# A helical minibinder against a bacterial DUF5519 family protein

## The starting design and its pose

The starting design is a 75-residue minibinder that meets its target, a bacterial DUF5519 family protein or one domain of it, through helix 1, helix 2 and the loop between them.

Target sequence: MSNLKLNLVTALERIPGITHQPWPERDDGFSTIHFHDREIAHFHNFNEIDLRLGRRLIKQEKLTPPTDSIHHPKRSANSQFLEMRFTQTQDIQRIVHLVKLLTGMAGA

Starting binder sequence: SDRRFARVLLRMAEQTAADAGELDSDDLRFKLKNHRYSFRYFARYMTRREYRRTRRALRRIARQLERLERAEAAA

Modelled complex:
């Protein structure tokens, strides 16, 4: 697991109800993030996460997907999912903030 | 444990099948590919009931994906 992915997973697991699910047969960086018993995100690789944020949050936060997506090139503009890349620490902070908003933990 | 992962896989496959109408073809294709990959590995740790339920969920996902792909081809 790369340092960036490890840091992101560590930060996400501090959010109540969030669990990282590794998959022992995977060495390509695929793994899943769950809120209680429901998958809310998965990693495509060591620098890419796909988040089920819902249309409202995506619109509210004015989020746009990468234009060169390998896994979701035909994803609808109305999709509930947003693909995000993380290559710097500030990207990690941004993703953690979004998951806090999703789970109701931001701003109390 | 590998049996815990098998139960997680069953739950995820059933959740994807239940949500299939809300997912586009790229989403379904990605999830089906990854669920099938993990199923090949974890099926050995499933009870017969868990195995059958997981297969059923994967078939539901595959049928929805096929419907979306036909609709896209006709457009």
């Amino acid at each position: 697991m790369s340092n960036l992915k490890l840091n992101l997973v560590t930060a996400l697991e501090r959010i109540p109800g969030i669990t990282h699910q590794p998959w022992p047969e995977r060495d390509d960086g695929f793994s899943t993030i769950h809120f209680h018993d429901r998958e809310i995100a998965h990693f495509h690789n060591f620098n890419e996460i796909d988040l089920r944020l819902g249309r409202r949050l995506i619109k509210q936060e004015k989020l746009t997907p990468p234009t060169d997506s390998i896994h979701h090139p035909k994803r609808s503009a109305n999709s509930q999912f947003l693909e995000m890349r993380f290559t710097q620490t500030q990207d990690i902070q941004r993703i953690v903030h979004l998951v806090k908003l999703l789970t109701g933990m931001a701003g109390a | 444990s590998d049996r815990r992962f098998a139960r997680v896989l069953l739950r995820m496959a059933e959740q994807t099948a239940a949500d299939a109408g809300e997912l586009d073809s790229d989403d379904l294709r990605f999830k089906l590919k990854n669920h099938r990959y993990s199923f090949r590995y974890f099926a050995r740790y499933m009870t017969r009931r868990e195995y059958r339920r997981t297969r059923r969920a994967l078939r539901r996902i595959a049928r929805q994906l096929e419907r979306l792909e036909r609709a896209e081809a006709a457009a």

Binder helix 1 runs from target Q21, W23 and P24 toward target R38 and R52, where its acidic residues form salt bridges. The binder loop lies beside target S76 and F81. Helix 2 returns across a histidine-rich patch of the target (H42, H44, H71 and H72) and reaches target E25 and R26.

All structures and outcomes here are computed rather than measured, with effects on binding inferred from how well each modelled interface scores. Each step mutates the binder and is compared with the parent sequence, the best design up to that point.

## Helix 1 along target Q21 to D37

V8I/A13V, the first step, is predicted to impair binding severely. Binder V8 rests against target Q21 and W23, while A13 makes no consistent contact. Both mutations add bulk, and valine suits a helix less well than alanine, but the variant cannot be placed reliably on the target and the cause stays open. The starting design remains the parent sequence.

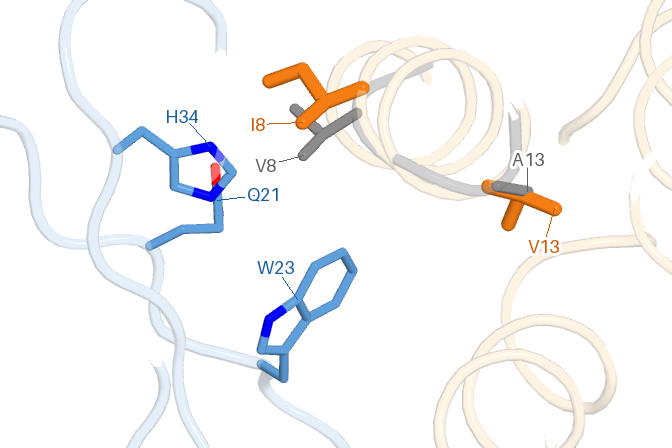
V8I/A13V overlaid on the parent's pose near target Q21, W23 and H34, with old side chains in gray, new ones in orange and target residues in blue. In every panel, a dashed line is a polar contact in that particular model; the text counts only contacts that most of the models share.

With R11Q, computed binding drops sharply, and the mutation is discarded. Binder R11 only grazes target D37, and the variant has no dependable docked arrangement. A positive charge near that aspartate is removed, but so marginal a contact does not explain so large a loss.

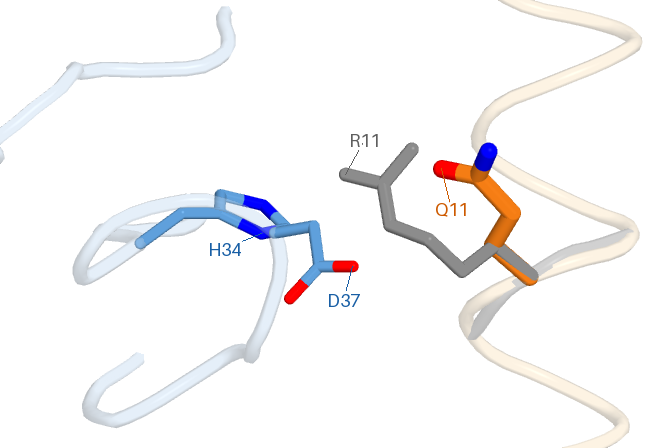
R11Q overlaid on the parent's pose, beside target H34 and D37.

## The target strands and the loop around target S76

D19E/K31Y increases predicted affinity and becomes the parent sequence. Binder E19 keeps the salt bridges that D19 made with target R38 and R52. In helix 2, Y31 trades the lysine's salt bridge to target E39 for a hydrogen bond and lies against target E39, H42 and F81. An aromatic ring plausibly covers this surface better than a slender lysine, although the gain cannot be assigned to either mutation alone.

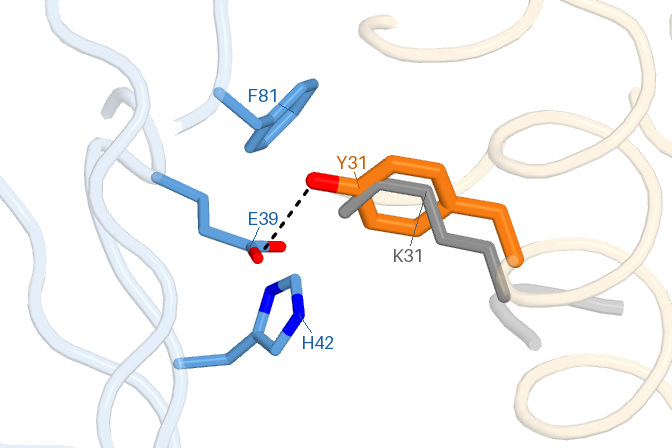
K31Y with target E39, H42 and F81.

The D24N/F42L variant scores below the parent sequence and is set aside. Binder D24 hydrogen-bonds to the backbone of target S76, whereas N24 only brushes target S76 and S79. At the other end of the interface, L42 contacts target W23 instead of P24. The salt bridge from binder E22 to target R52 also disappears, so several changes could contribute.

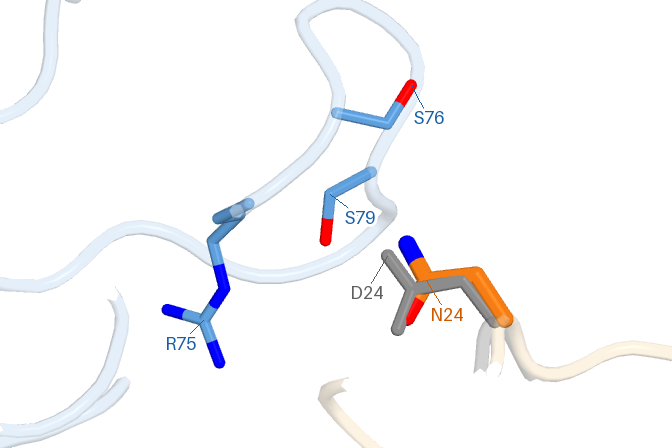
D24N beside target R75, S76 and S79.

Computed binding goes up with D24E/A43R, and both mutations are carried forward. Binder E24 preserves the hydrogen bond to the backbone of target S76 and adds one to the serine side chain, perhaps through its longer reach. Position 43 has no lasting target contact as alanine or arginine, so E24 is the more visible explanation, though it is not tested alone. Binder Y31 loses its hydrogen bond to target E39, which is evidently compatible with a predicted gain.

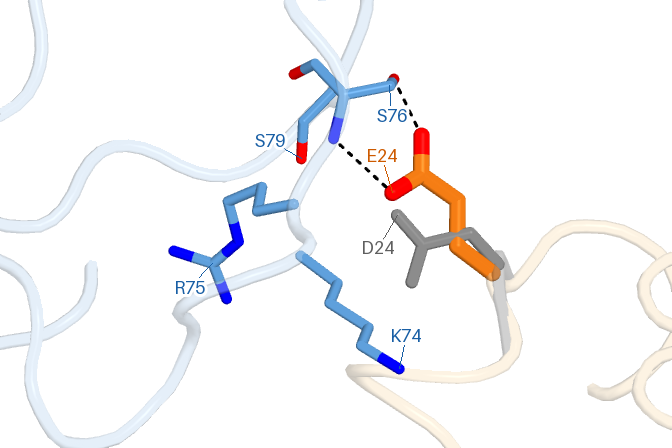
D24E beside target K74, R75, S76 and S79.

## Helix 1 and the turn into helix 2

L9M leaves predicted affinity essentially unchanged, so leucine stays. Binder L9 leans on target W23, while the more flexible methionine settles on no target residue. This particular contact with the tryptophan appears dispensable.

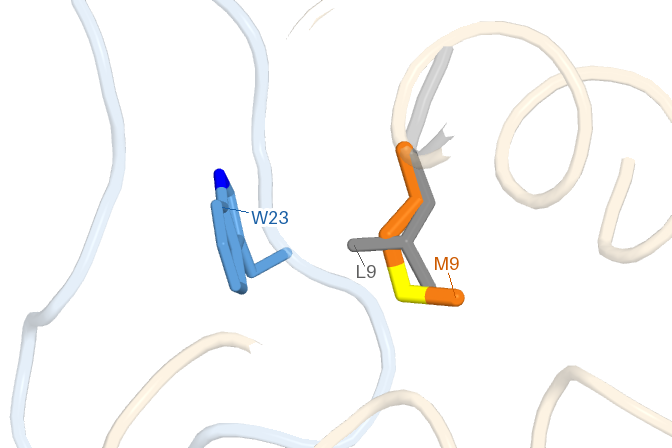
L9M near target W23.

L23F/D26L is predicted to impair binding and is not kept. In the binder loop, F23 retains the leucine's contact with target F81 and also reaches target R52. L26 still sits against target H72 and K74 but cannot make the aspartate's hydrogen bond to H72, and binder F30 loses touch with target H71. A nonpolar side chain may suit this polar, basic loop poorly, although the larger residue at 23 could also be responsible.

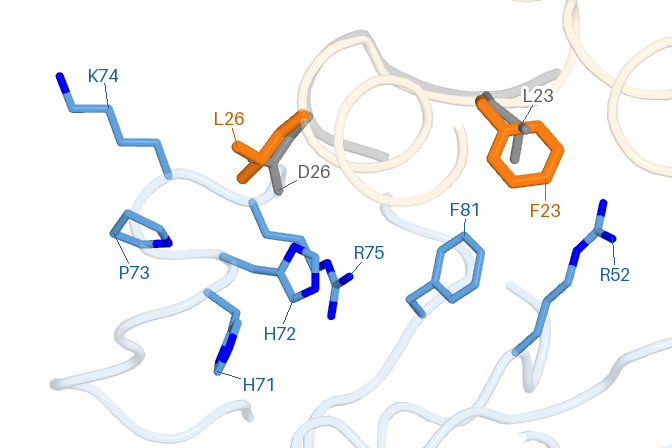
L23F/D26L among target R52, H71, H72, P73, K74, R75 and F81.

V8M scores level with the parent sequence, and valine is retained. Either side chain touches target Q21, while binder R11 lets go of target D37 in the variant. Position 8 thus has room for a longer, unbranched residue, though this does not reveal which mutation lies behind the V8I/A13V result.

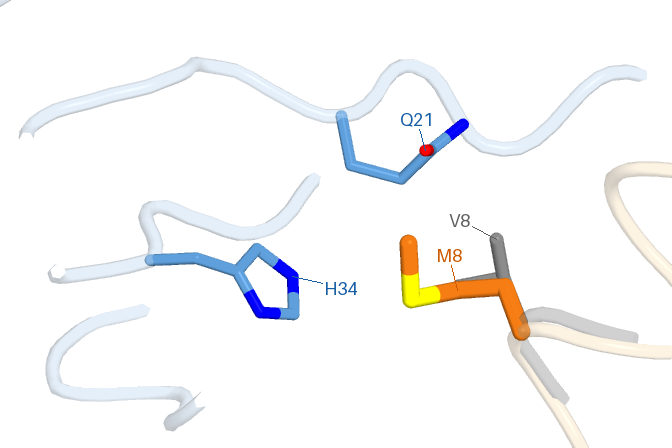
V8M near target Q21 and H34.

For R11V/D26S, computed binding hardly moves, and the parent sequence stands. Binder R11 hydrogen-bonds to the backbone of target D37, which V11 scarcely reaches. S26 gives up contact with target K74 but keeps the hydrogen bond to target H72, suggesting that a small polar group can substitute for the aspartate. The tolerance of valine at 11 also argues against lost charge as a general explanation for R11Q, which was made on an earlier parent.

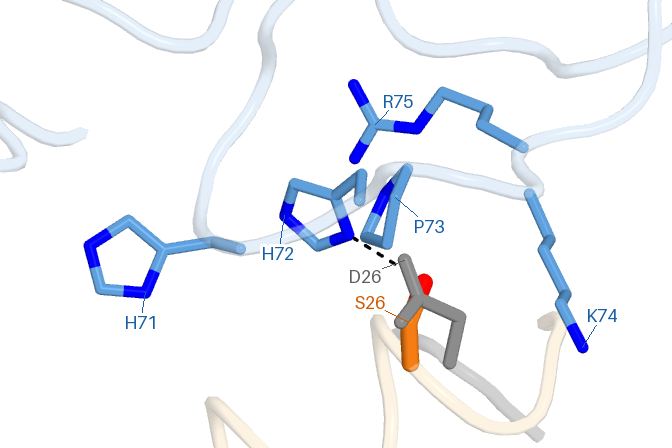
D26S beside target H71, H72, P73, K74 and R75.

Predicted affinity decreases with L9F/R11Y, and neither mutation is adopted. Binder F9 contacts target W23 as leucine did, but neighboring binder F5 loses its contact with that ring and picks up target P22. Y11 has no stable partner in place of target D37. Since other variants lose the D37 contact at little predicted cost, crowding around W23 is a plausible but unproven cause.

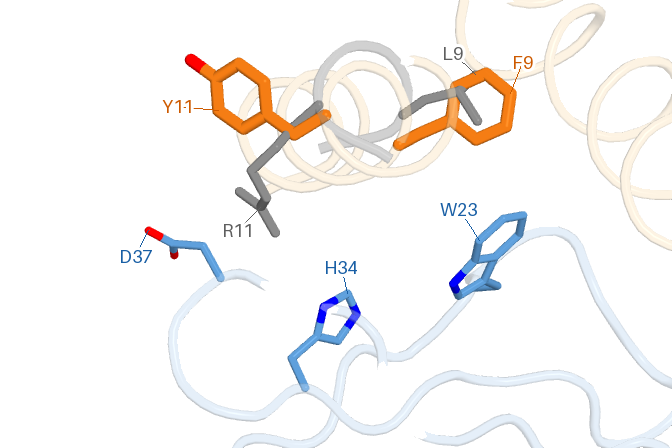
L9F/R11Y near target W23, H34 and D37.

## Around target W23 and the binder loop

F5I is predicted to improve binding and enters the parent sequence. Binder I5 releases target Q21 but holds on to target W23 and P24, and binder V8 regains contact with W23. Further along the helix, binder Q15 meets target R38 and shifts its hydrogen bond from the backbone of target D37 to that of E39. The gain belongs to this single mutation, and a compact aliphatic side chain may let helix 1 seat better against the tryptophan and proline.

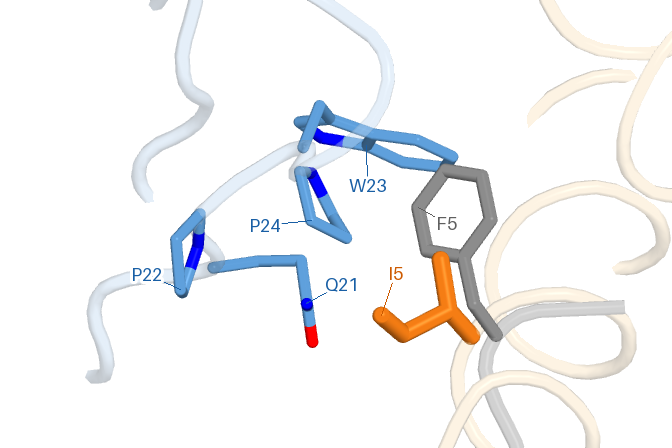
F5I with target Q21, P22, W23 and P24.

L9N/E24K sends computed binding down steeply and is discarded. The variant has no reliable modelled position, so its contacts cannot be read. Asparagine puts a polar, helix-disfavoring residue where binder L9 met target W23. Lysine replaces the carboxylate bonded to target S76 with a positive charge near target R75. Either or both could be at fault.

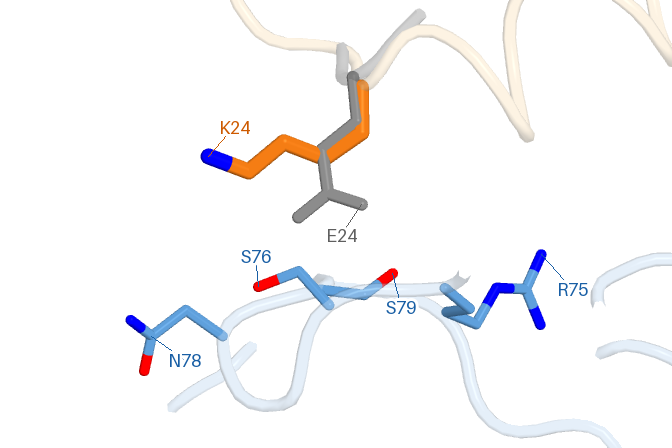
E24K beside target R75, S76, N78 and S79.

L23R/D26H scores far below the parent sequence, which is kept. Binder R23 still contacts target F81 but brings its charge close to target R52, where repulsion is likely. H26 maintains the hydrogen bond to target H72 yet loses its contacts with target K74, including the bond to its backbone. The H72 bond is therefore not enough to protect this variant, though the share of each mutation is unknown.

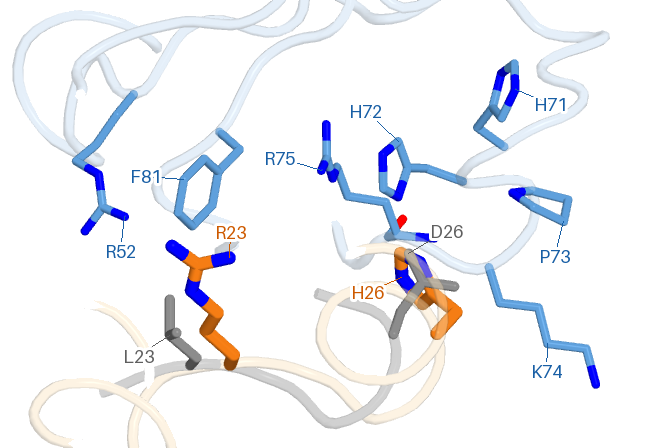
L23R/D26H among target R52, H71, H72, P73, K74, R75 and F81.

I5V makes no appreciable difference to predicted affinity, and isoleucine remains. Valine touches the same target residues, W23 and P24. This supports the inference that a small, branched hydrophobic side chain is sufficient here.

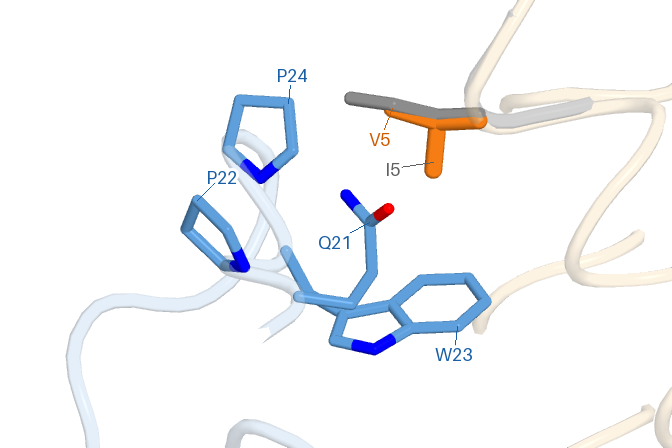
I5V with target Q21, P22, W23 and P24.

With E19A/E24F, computed binding holds about steady, and the pair is not taken up. Binder A19 forfeits the salt bridges to target R38 and R52. F24 replaces the hydrogen bonds to target S76 with packing across target S76, N78 and S79, while binder D27 gains a hydrogen bond to S79. The new contacts may offset the losses, or the lost bonds may contribute little. In either case, acidic residues at 19 and 24 are not strictly required.

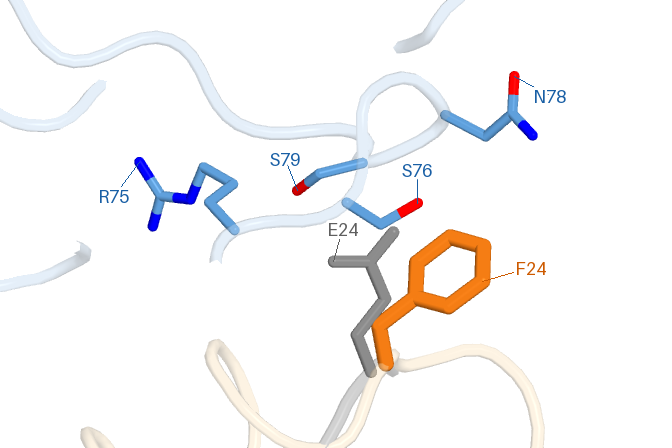
E24F beside target R75, S76, N78 and S79.

## Helix 2 and the middle of helix 1

F30Y is predicted to bind about as well as the parent sequence and is not retained. The binder's ring stays among target H42, H44, H71 and H72 but loses contact with the target's own F30. The added hydroxyl finds no hydrogen-bond partner on the target, consistent with the ring doing the work.

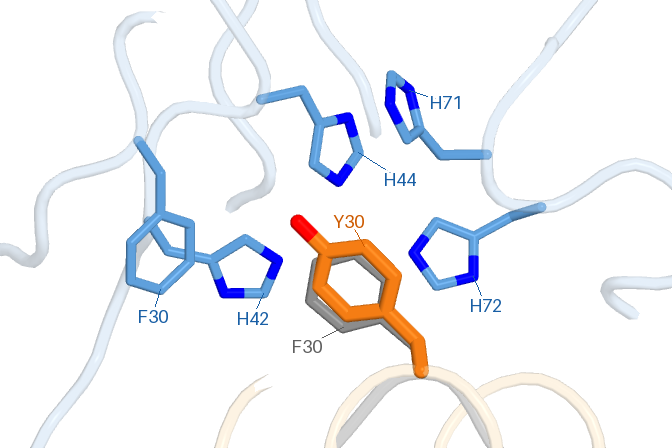
Binder F30Y among target F30, H42, H44, H71 and H72.

Predicted affinity stays much the same with Q15R, so glutamine is kept. Binder R15 still lies against target R38 but drops the hydrogen bond to the backbone of target E39, and binder R11 disengages from target D37. This part of the interface seems tolerant, even of one arginine beside another.

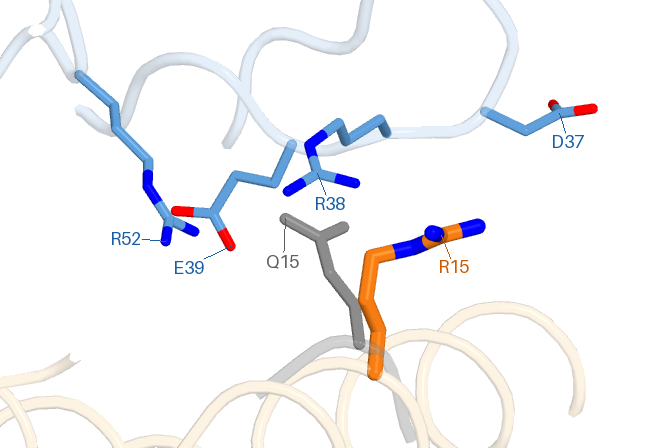
Q15R near target D37, R38, E39 and R52.

Y37G scores on a par with the parent sequence, and tyrosine stays. Glycine removes the binder's ring from target E25 and R26. Meanwhile, binder N34 gains a backbone hydrogen bond to target R26, and binder N34 and H35 come to rest on target F30. These adjustments may compensate, or the tyrosine may add little.

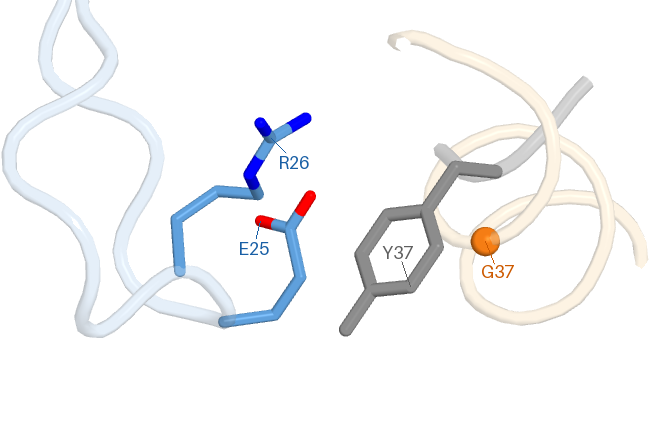
Y37G beside target E25 and R26.

## The complete interface

The best design combines F5I/D19E/D24E/K31Y/A43R. Its predicted binding is much stronger than that of the starting design, and its interface is modelled with confidence.

Final binder sequence: SDRRIARVLLRMAEQTAAEAGELESDDLRFYLKNHRYSFRYFRRYMTRREYRRTRRALRRIARQLERLERAEAAA

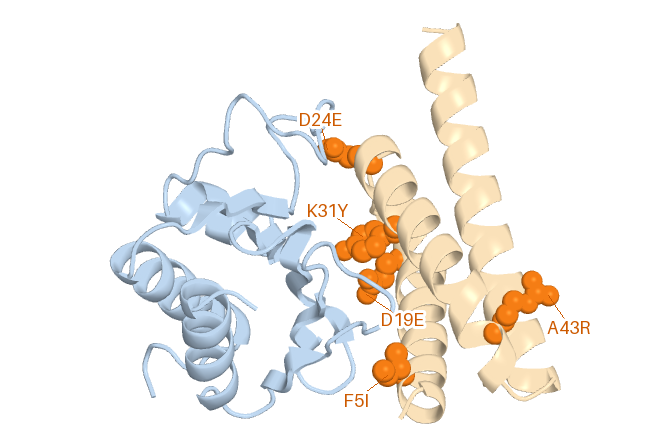
The whole final complex, with the target in pale blue, the binder in pale orange and side chains that differ from the start as orange spheres.

The predictions favor compact hydrophobic side chains around target W23 and P24: isoleucine or valine at binder position 5, supported by V8, L9, M12 and F42. In helix 2, the best model places an aromatic ring at binder 30, where phenylalanine or tyrosine fits the target's histidines, and Y31 against target H42 and F81.

Toward the basic side of the target, the favored binder is acidic. Its E19 pairs with target R38 and R52, E22 with target R52, and D27 with target R75. Binder E24 hydrogen-bonds to target S76, although phenylalanine is tolerated there alongside E19A. Binder 23 is best left as leucine against target F81, and 26 as a small polar residue bonded to target H72. Binder positions 15 and 37 appear permissive.

The predictions disfavor R11Q, for unclear reasons, and V8I/A13V. They also caution against positive charge at binder 23 or 24, asparagine at 24, bulkier residues at 23 and 26, and aromatic or polar replacements at 9, with the reservation that each of these was tested only together with a second mutation.